# Editing a minibinder against a bacterial DUF6265 domain

The starting design is a 73-residue minibinder that lays three helices and their connecting loops against the strands and loops of its target, a bacterial DUF6265 domain-containing protein. All structures and binding effects described here are computed from modeled complexes, and none is measured.

Target sequence: MIVLLSAVNACTESKIDNFSFLEGIWKVENKELYESWEKTDSVTLSGSGYKMVNGKKMIHEQLTLTFTDSSVIYAAQVMDQNEGKAIPFTLNSSEKDVISFENPKHDFPQKIQYNQVHADTLLVNVLGSDNKGFSLKLIRVHR

Starting binder sequence: MTKEEMEKQILELGNSFGIPWVAFLALIGADDDDDDEVDLSNLTADEIDTIKELLSKRPGVDEKDIDEFFASL

Binder helix 2 rests on the target's strands. Its W21 lies against target G49, Y50, K51, H60 and E61, while V22 through L27 meet a largely nonpolar surface that includes target L33, F134 and L136. From helix 1, binder N15 hydrogen-bonds to target H60, and the backbone of F17 bonds to target H106. Binder I19, T50 and L54 gather around target F108, and binder K57 forms a salt bridge with target D107. This design is the initial running best, and each trial edits whichever design holds that place.

## Trial 1: L25N

L25N puts a polar amide into binder helix 2, where the leucine rests against target L33. The edit is predicted to be beneficial for binding, and it is carried forward.

N25 only grazes target L33, but binder W21 now reaches that residue, and binder F17 and A23 pick up target I87 and F134. W21 also loses its hydrogen bond to target H60. The benefit may come from neighbors settling differently around the asparagine.

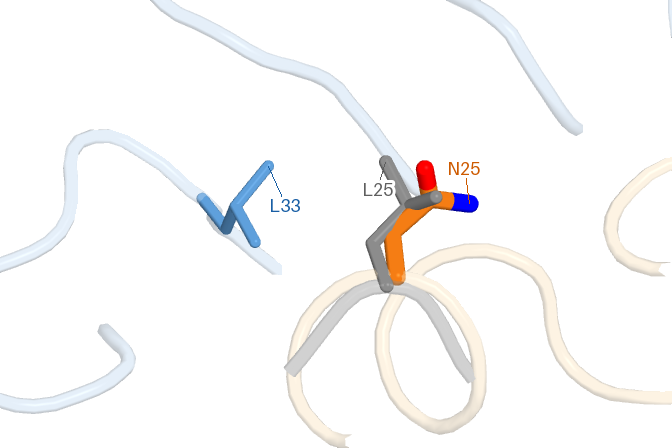
Binder edit L25N beside target L33, with the old side chain in gray, the new one in orange and target residues in blue. Each close-up shows one of several predicted models, with close polar atoms joined by dashes; the text goes by what most predictions agree on, which may be fewer bonds.

## Trial 2: D32Y and L54Q

Binder D32, in a loop, skims target K51, while L54 in helix 3 leans on target F108. Changing them to tyrosine and glutamine greatly weakens predicted binding, so neither edit is kept.

Y32 meets target V53. Q54 still touches target F108, but binder I19 no longer does. A polar amide is plausibly a poor partner for that ring, although removing an acid near target K51 could also contribute.

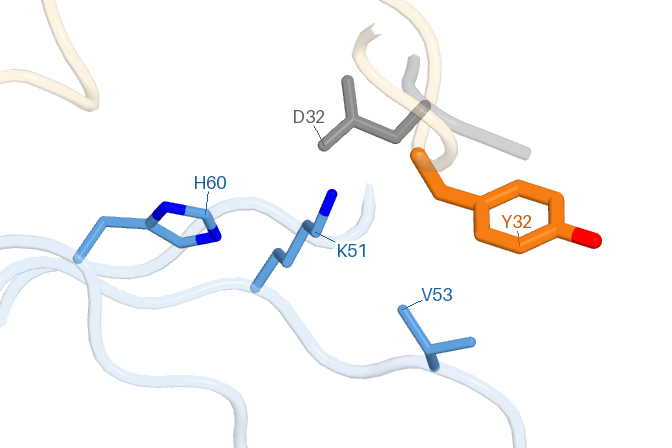
Binder edit D32Y with target K51, V53 and H60.

## Trial 3: G14D and D33E

G14D adds an acid to binder helix 1 at a position with no stable target contact. D33E lengthens a loop residue that brushes target V53. It would seem that the pair leaves predicted affinity lower, and the running best stands.

Binder E33 sits more fully against target V53, but D14 brings a negative charge close to target E61. Repulsion is a reasonable explanation, though the two edits are not separated.

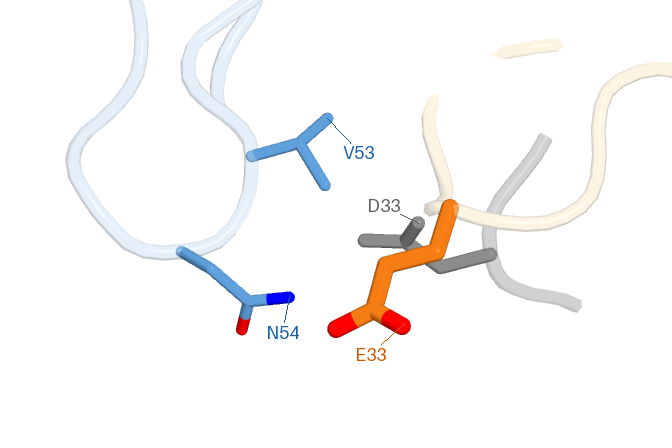
Binder edit D33E with target V53 and N54.

## Trial 4: E47Y

E47Y places an aromatic ring in binder helix 3, where the glutamate lies along target F134. The modeled interface is far worse than that of the running best, and the edit is dropped.

Y47 touches target G133 and F134 and hydrogen-bonds to the backbone of S135. However, binder A23 loses target F134 and binder T50 loses G133. The rigid ring may gain its contacts by displacing its neighbors.

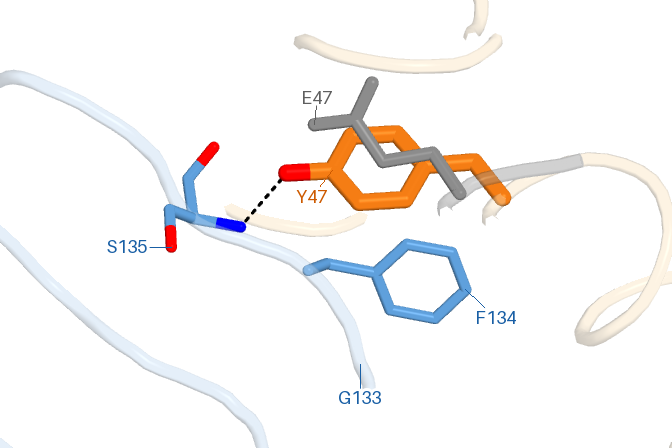
Binder edit E47Y with target G133, F134 and S135.

## Trial 5: F17H

F17H substitutes a smaller, more polar ring in binder helix 1, where the phenylalanine now contacts target N82 and I87. Predicted binding is on par with the running best, which stays in place.

H17 gives up those contacts and makes a backbone hydrogen bond to target H106. Either the bond offsets the lost packing, or that packing contributes little.

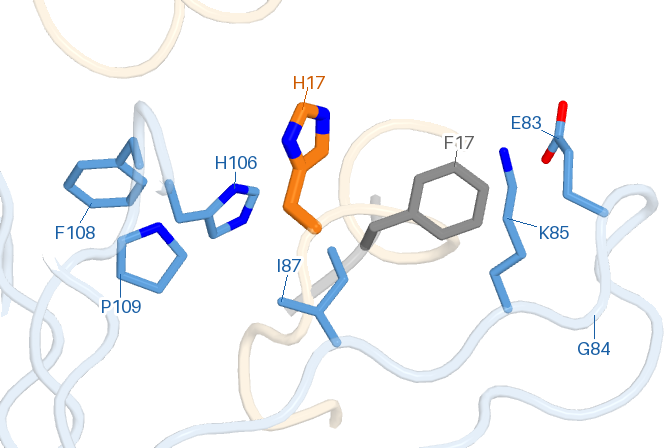
Binder edit F17H amid target residues including I87, H106, F108 and P109.

## Trial 6: E47V

E47V replaces the helix 3 glutamate lying on target F134 with a short, branched side chain. The modeled complex suggests that this loosens binding, so the binder keeps E47.

V47 hardly reaches target G133 and F134. Together with the tyrosine result, this suggests that the position suits a long, flexible side chain that can follow the target ring without crowding it.

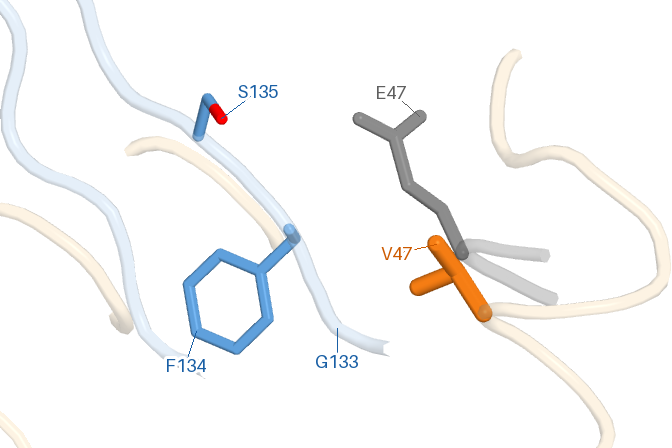
Binder edit E47V with target G133, F134 and S135.

## Trial 7: W21P and A23P

Two prolines enter binder helix 2. W21 contacts target L33, Y50, K51, H60 and E61, with a backbone hydrogen bond to E61, and A23 touches target F134 and L136. The pair is predicted to be severely detrimental and is discarded.

The binder shifts, leaving P21 against target V78 and P23 against L136. Proline offers neither the broad surface of tryptophan nor a backbone NH, and it may also distort the helix. Any of these could account for the loss.

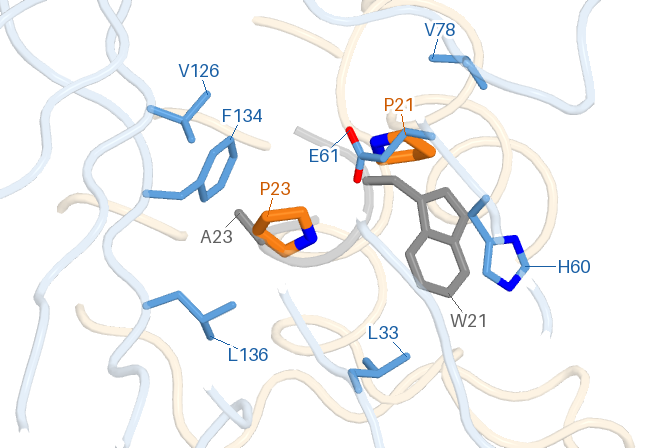
Binder edits W21P and A23P among target residues including L33, H60, E61, F134 and L136.

## Trial 8: N15Y and F24V

N15Y enlarges a helix 1 residue that touches target V78, while F24V shrinks a helix 2 residue that rests on target F134. Together they sharply weaken computed binding, and the running best is unchanged.

Y15 contacts target Q81, V24 has no lasting target partner, and binder P20 loses target I112 and V126. Thinner cover over this nonpolar patch is a likely cost, but the tyrosine may share responsibility.

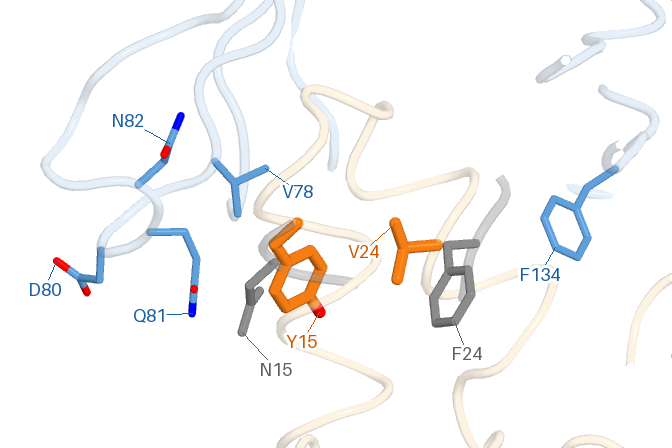
Binder edits N15Y and F24V with target V78, D80, Q81, N82 and F134.

## Trial 9: I19V and L27F

I19V trims the binder loop residue that sits on target F108, and L27F enlarges a helix 2 residue on target F134. Predicted affinity ends up much lower, and both edits are set aside.

V19 trades target F108 for P109 and V126. F27 stays on target F134, but binder A23 and E47 lose it. The pair may disturb packing around both target rings.

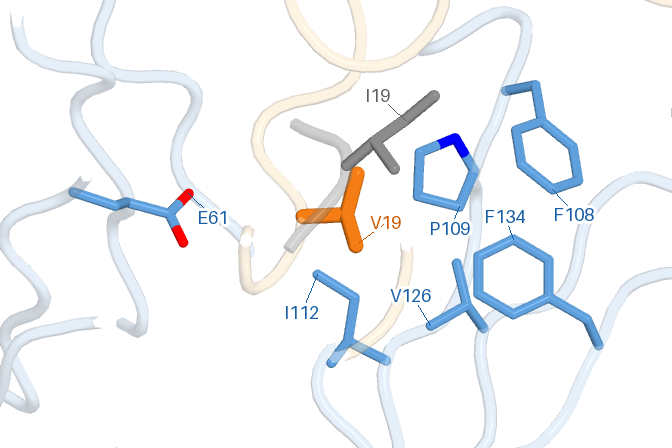
Binder edit I19V among target residues including F108, P109, V126 and F134.

## Trial 10: D46A

D46A removes an acid from binder helix 3 that lies against target K132. The modeled interface is about as good as that of the running best, and the edit is not adopted.

A46 makes no persistent contact, and binder E47 and T50 lose target F134 and G133. These contacts appear to add little in this design, even though an acid beside a lysine looks favorable.

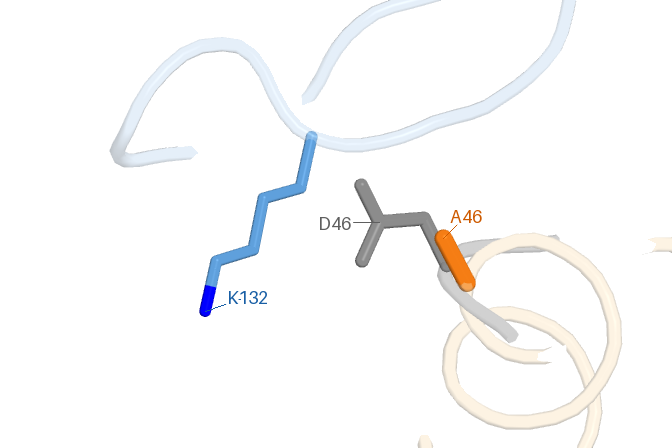
Binder edit D46A beside target K132.

## Trial 11: P20F and W21Q

Binder P20, just before helix 2, contacts target I112 and V126, and W21 spans the strands from target L33 to E61. With phenylalanine and glutamine in their places, predicted binding is worse than that of the running best, which is retained.

The binder moves to a different pose. F20 meets target V126, F134 and L136, while Q21 finds no stable partner. Both trials that remove W21 shift the binder and lower predicted binding, which suggests an anchoring role, although neither changes it alone.

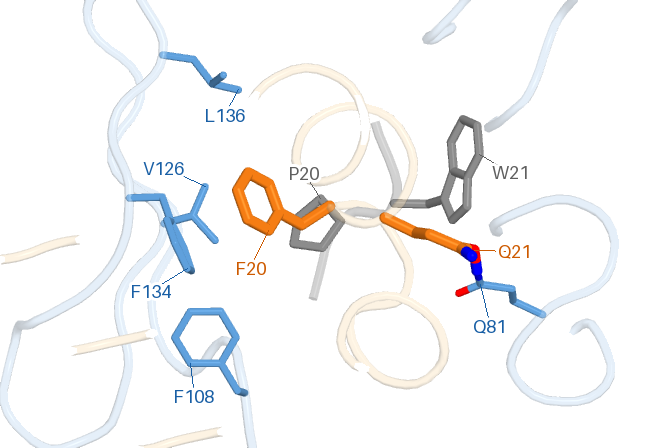
Binder edits W21Q and P20F with target Q81, F108, V126, F134 and L136, the old binder laid onto the new pose.

## Trial 12: I19F

I19F puts a ring at the binder loop position that contacts target F108. The model suggests looser binding, so I19 remains.

F19 lies against target P109, V126 and F134, and binder A23 loses F134. Both valine and phenylalanine forfeit the contact with target F108, so isoleucine's particular size and shape may be what fits here.

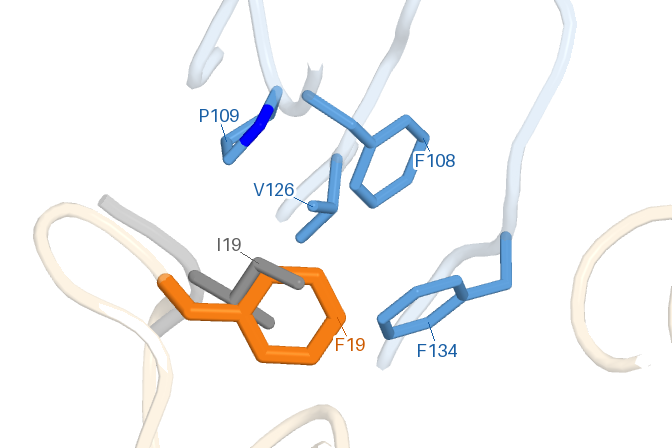
Binder edit I19F with target F108, P109, V126 and F134.

## Trial 13: E47K and D62S

E47K reverses the charge of the helix 3 residue on target F134, and D62S removes an acid from a binder loop with no regular target contact. The pair is predicted to be beneficial and becomes part of the running best.

K47 stays on target F134, and S62 remains clear of the target. Binder F17, P20 and W21 gain target D107, A76 and V78, respectively, while some other contacts lapse. Lysine preserves the flexible reach that tyrosine and valine lack, and its charge may favor the aromatic ring. Both edits also make an acidic binder less negative, so neither can be credited alone.

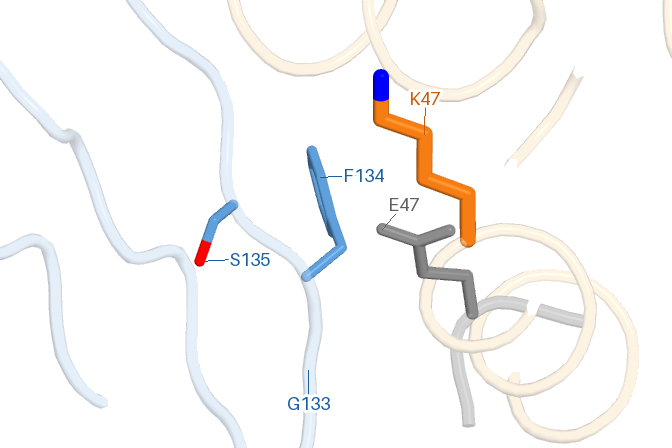
Binder edit E47K with target G133, F134 and S135.

## Trial 14: G18V and A23L

Two small binder residues gain nonpolar bulk. G18, in the loop after helix 1, only skirts target I87 and H106, and A23 in helix 2 lightly touches target V126, F134 and L136. The combination improves predicted binding, and both edits are carried forward.

V18 nestles against target Q81, N82 and I87 and forms a backbone hydrogen bond to H106. L23 contacts target I112, V126 and L136. The backbones of binder G14 and I19 also bond to target Q81. The larger side chains probably fill spare room, though their separate contributions are unknown.

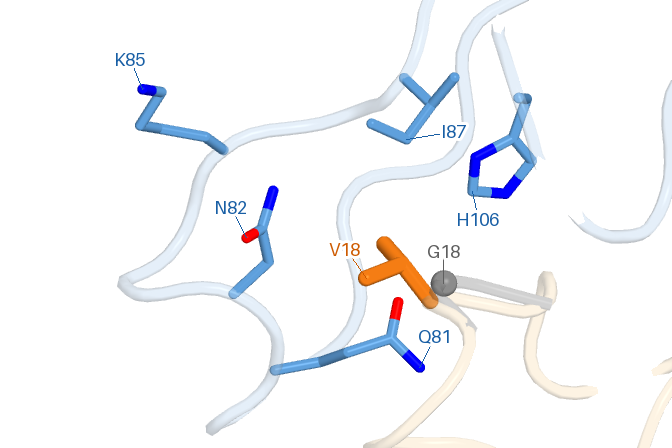
Binder edit G18V with target Q81, N82, K85, I87 and H106.

## Trial 15: L23A and K57H

L23A shortens the helix 2 residue on target I112, V126 and L136. K57H replaces the helix 3 lysine that forms a salt bridge with target D107. Affinity is expected to be lower, and neither edit is kept.

A23 retains only target V126, H57 loses touch with the target, and binder G14, V18 and I19 all lose target Q81. The result is consistent with leucine filling a nonpolar hollow, but the broken salt bridge may also matter.

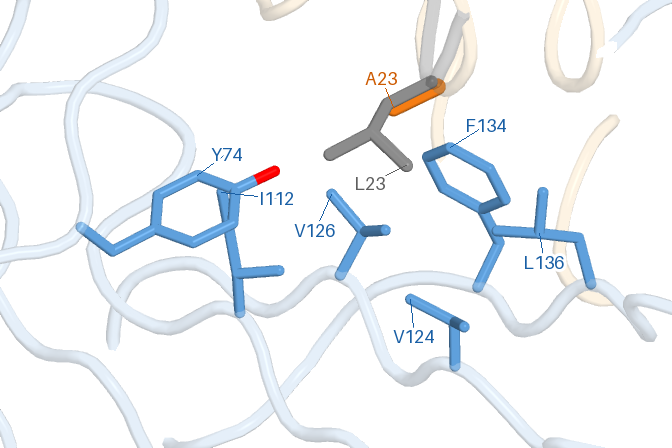
Binder edit L23A with target Y74, I112, V124, V126, F134 and L136.

## Trial 16: V18M and D31S

Binder V18 contacts target Q81, N82 and I87 and bonds through its backbone to H106. Binder loop residue D31 touches target K31 and hydrogen-bonds to the backbone of target E32. With V18M and D31S, the prediction is far worse than for the running best, which stands.

The variant cannot be placed reliably on the target, so its contacts offer no explanation. Methionine may be too long for the space valine fills, or serine may be a poor substitute for the acid.

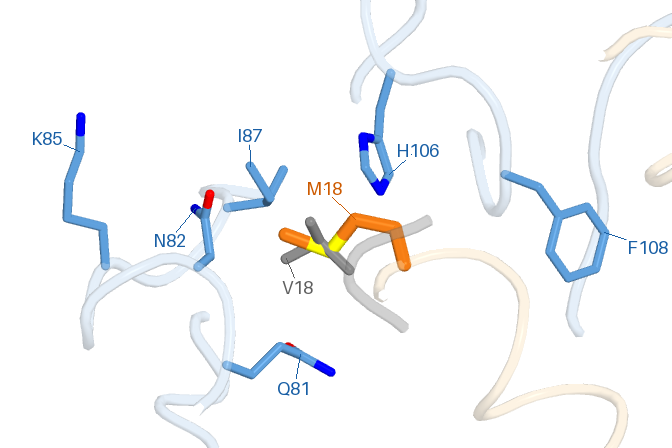
Binder edit V18M with target Q81, N82, K85, I87, H106 and F108, the variant laid onto the earlier design's pose.

## Trial 17: F17Y

F17Y adds a hydroxyl to the helix 1 residue that now touches target D107 and bonds through its backbone to target H106. Predicted binding is essentially level with the running best, so F17 stays.

Y17 keeps both interactions. As with histidine, this suggests that the exact ring matters little. Binder N15 loses its packing against target Q81 and binder K57 its salt bridge with target D107, hinting that neither is essential.

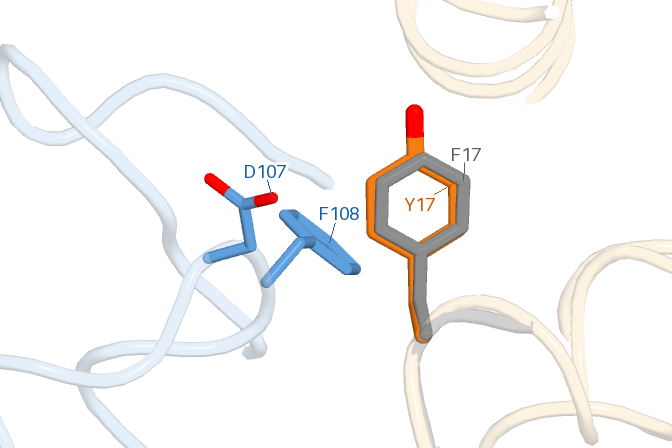
Binder edit F17Y with target D107 and F108.

## The final design and what the target favors

The overall best design comes from trial 14 and carries G18V, A23L, L25N, E47K and D62S. Its complex is modeled with confidence, and its predicted binding is far better than that of the starting design.

Final binder sequence: MTKEEMEKQILELGNSFVIPWVLFNALIGADDDDDDEVDLSNLTADKIDTIKELLSKRPGVSEKDIDEFFASL

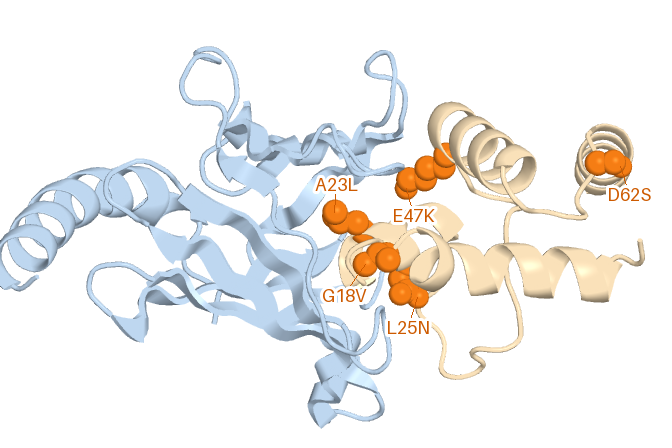
The whole final complex, with the target in pale blue, the binder in pale orange and side chains that differ from the start as orange spheres.

The predictions favor an interface centered on binder positions 18 to 23. These call for a compact valine at 18 against target Q81, N82 and I87, an isoleucine at 19 on target F108, a tryptophan at 21 across the strands bearing target K51, H60 and E61, and a leucine at 23 against target I112, V126 and L136. Backbone hydrogen bonds to target E61, Q81 and H106 accompany this packing. The evidence for 18, 21 and 23 comes from paired edits and is correspondingly less certain.

Around that center, the models prefer asparagine to leucine at binder position 25 and a long, flexible side chain at 47 along target F134. The best design also keeps nonpolar residues at 27 and 54, against target F134 and F108. Position 17 tolerates different rings, and 46 tolerates alanine in the design where it is tried.

The predictions argue against phenylalanine at binder position 19 and against tyrosine or valine at 47. More tentatively, they disfavor removing W21, placing prolines in helix 2, shrinking F24, lengthening V18 or putting an acid at 14 near target E61. A side chain that gains contacts of its own can still lower predicted binding, apparently when its neighbors lose their fit.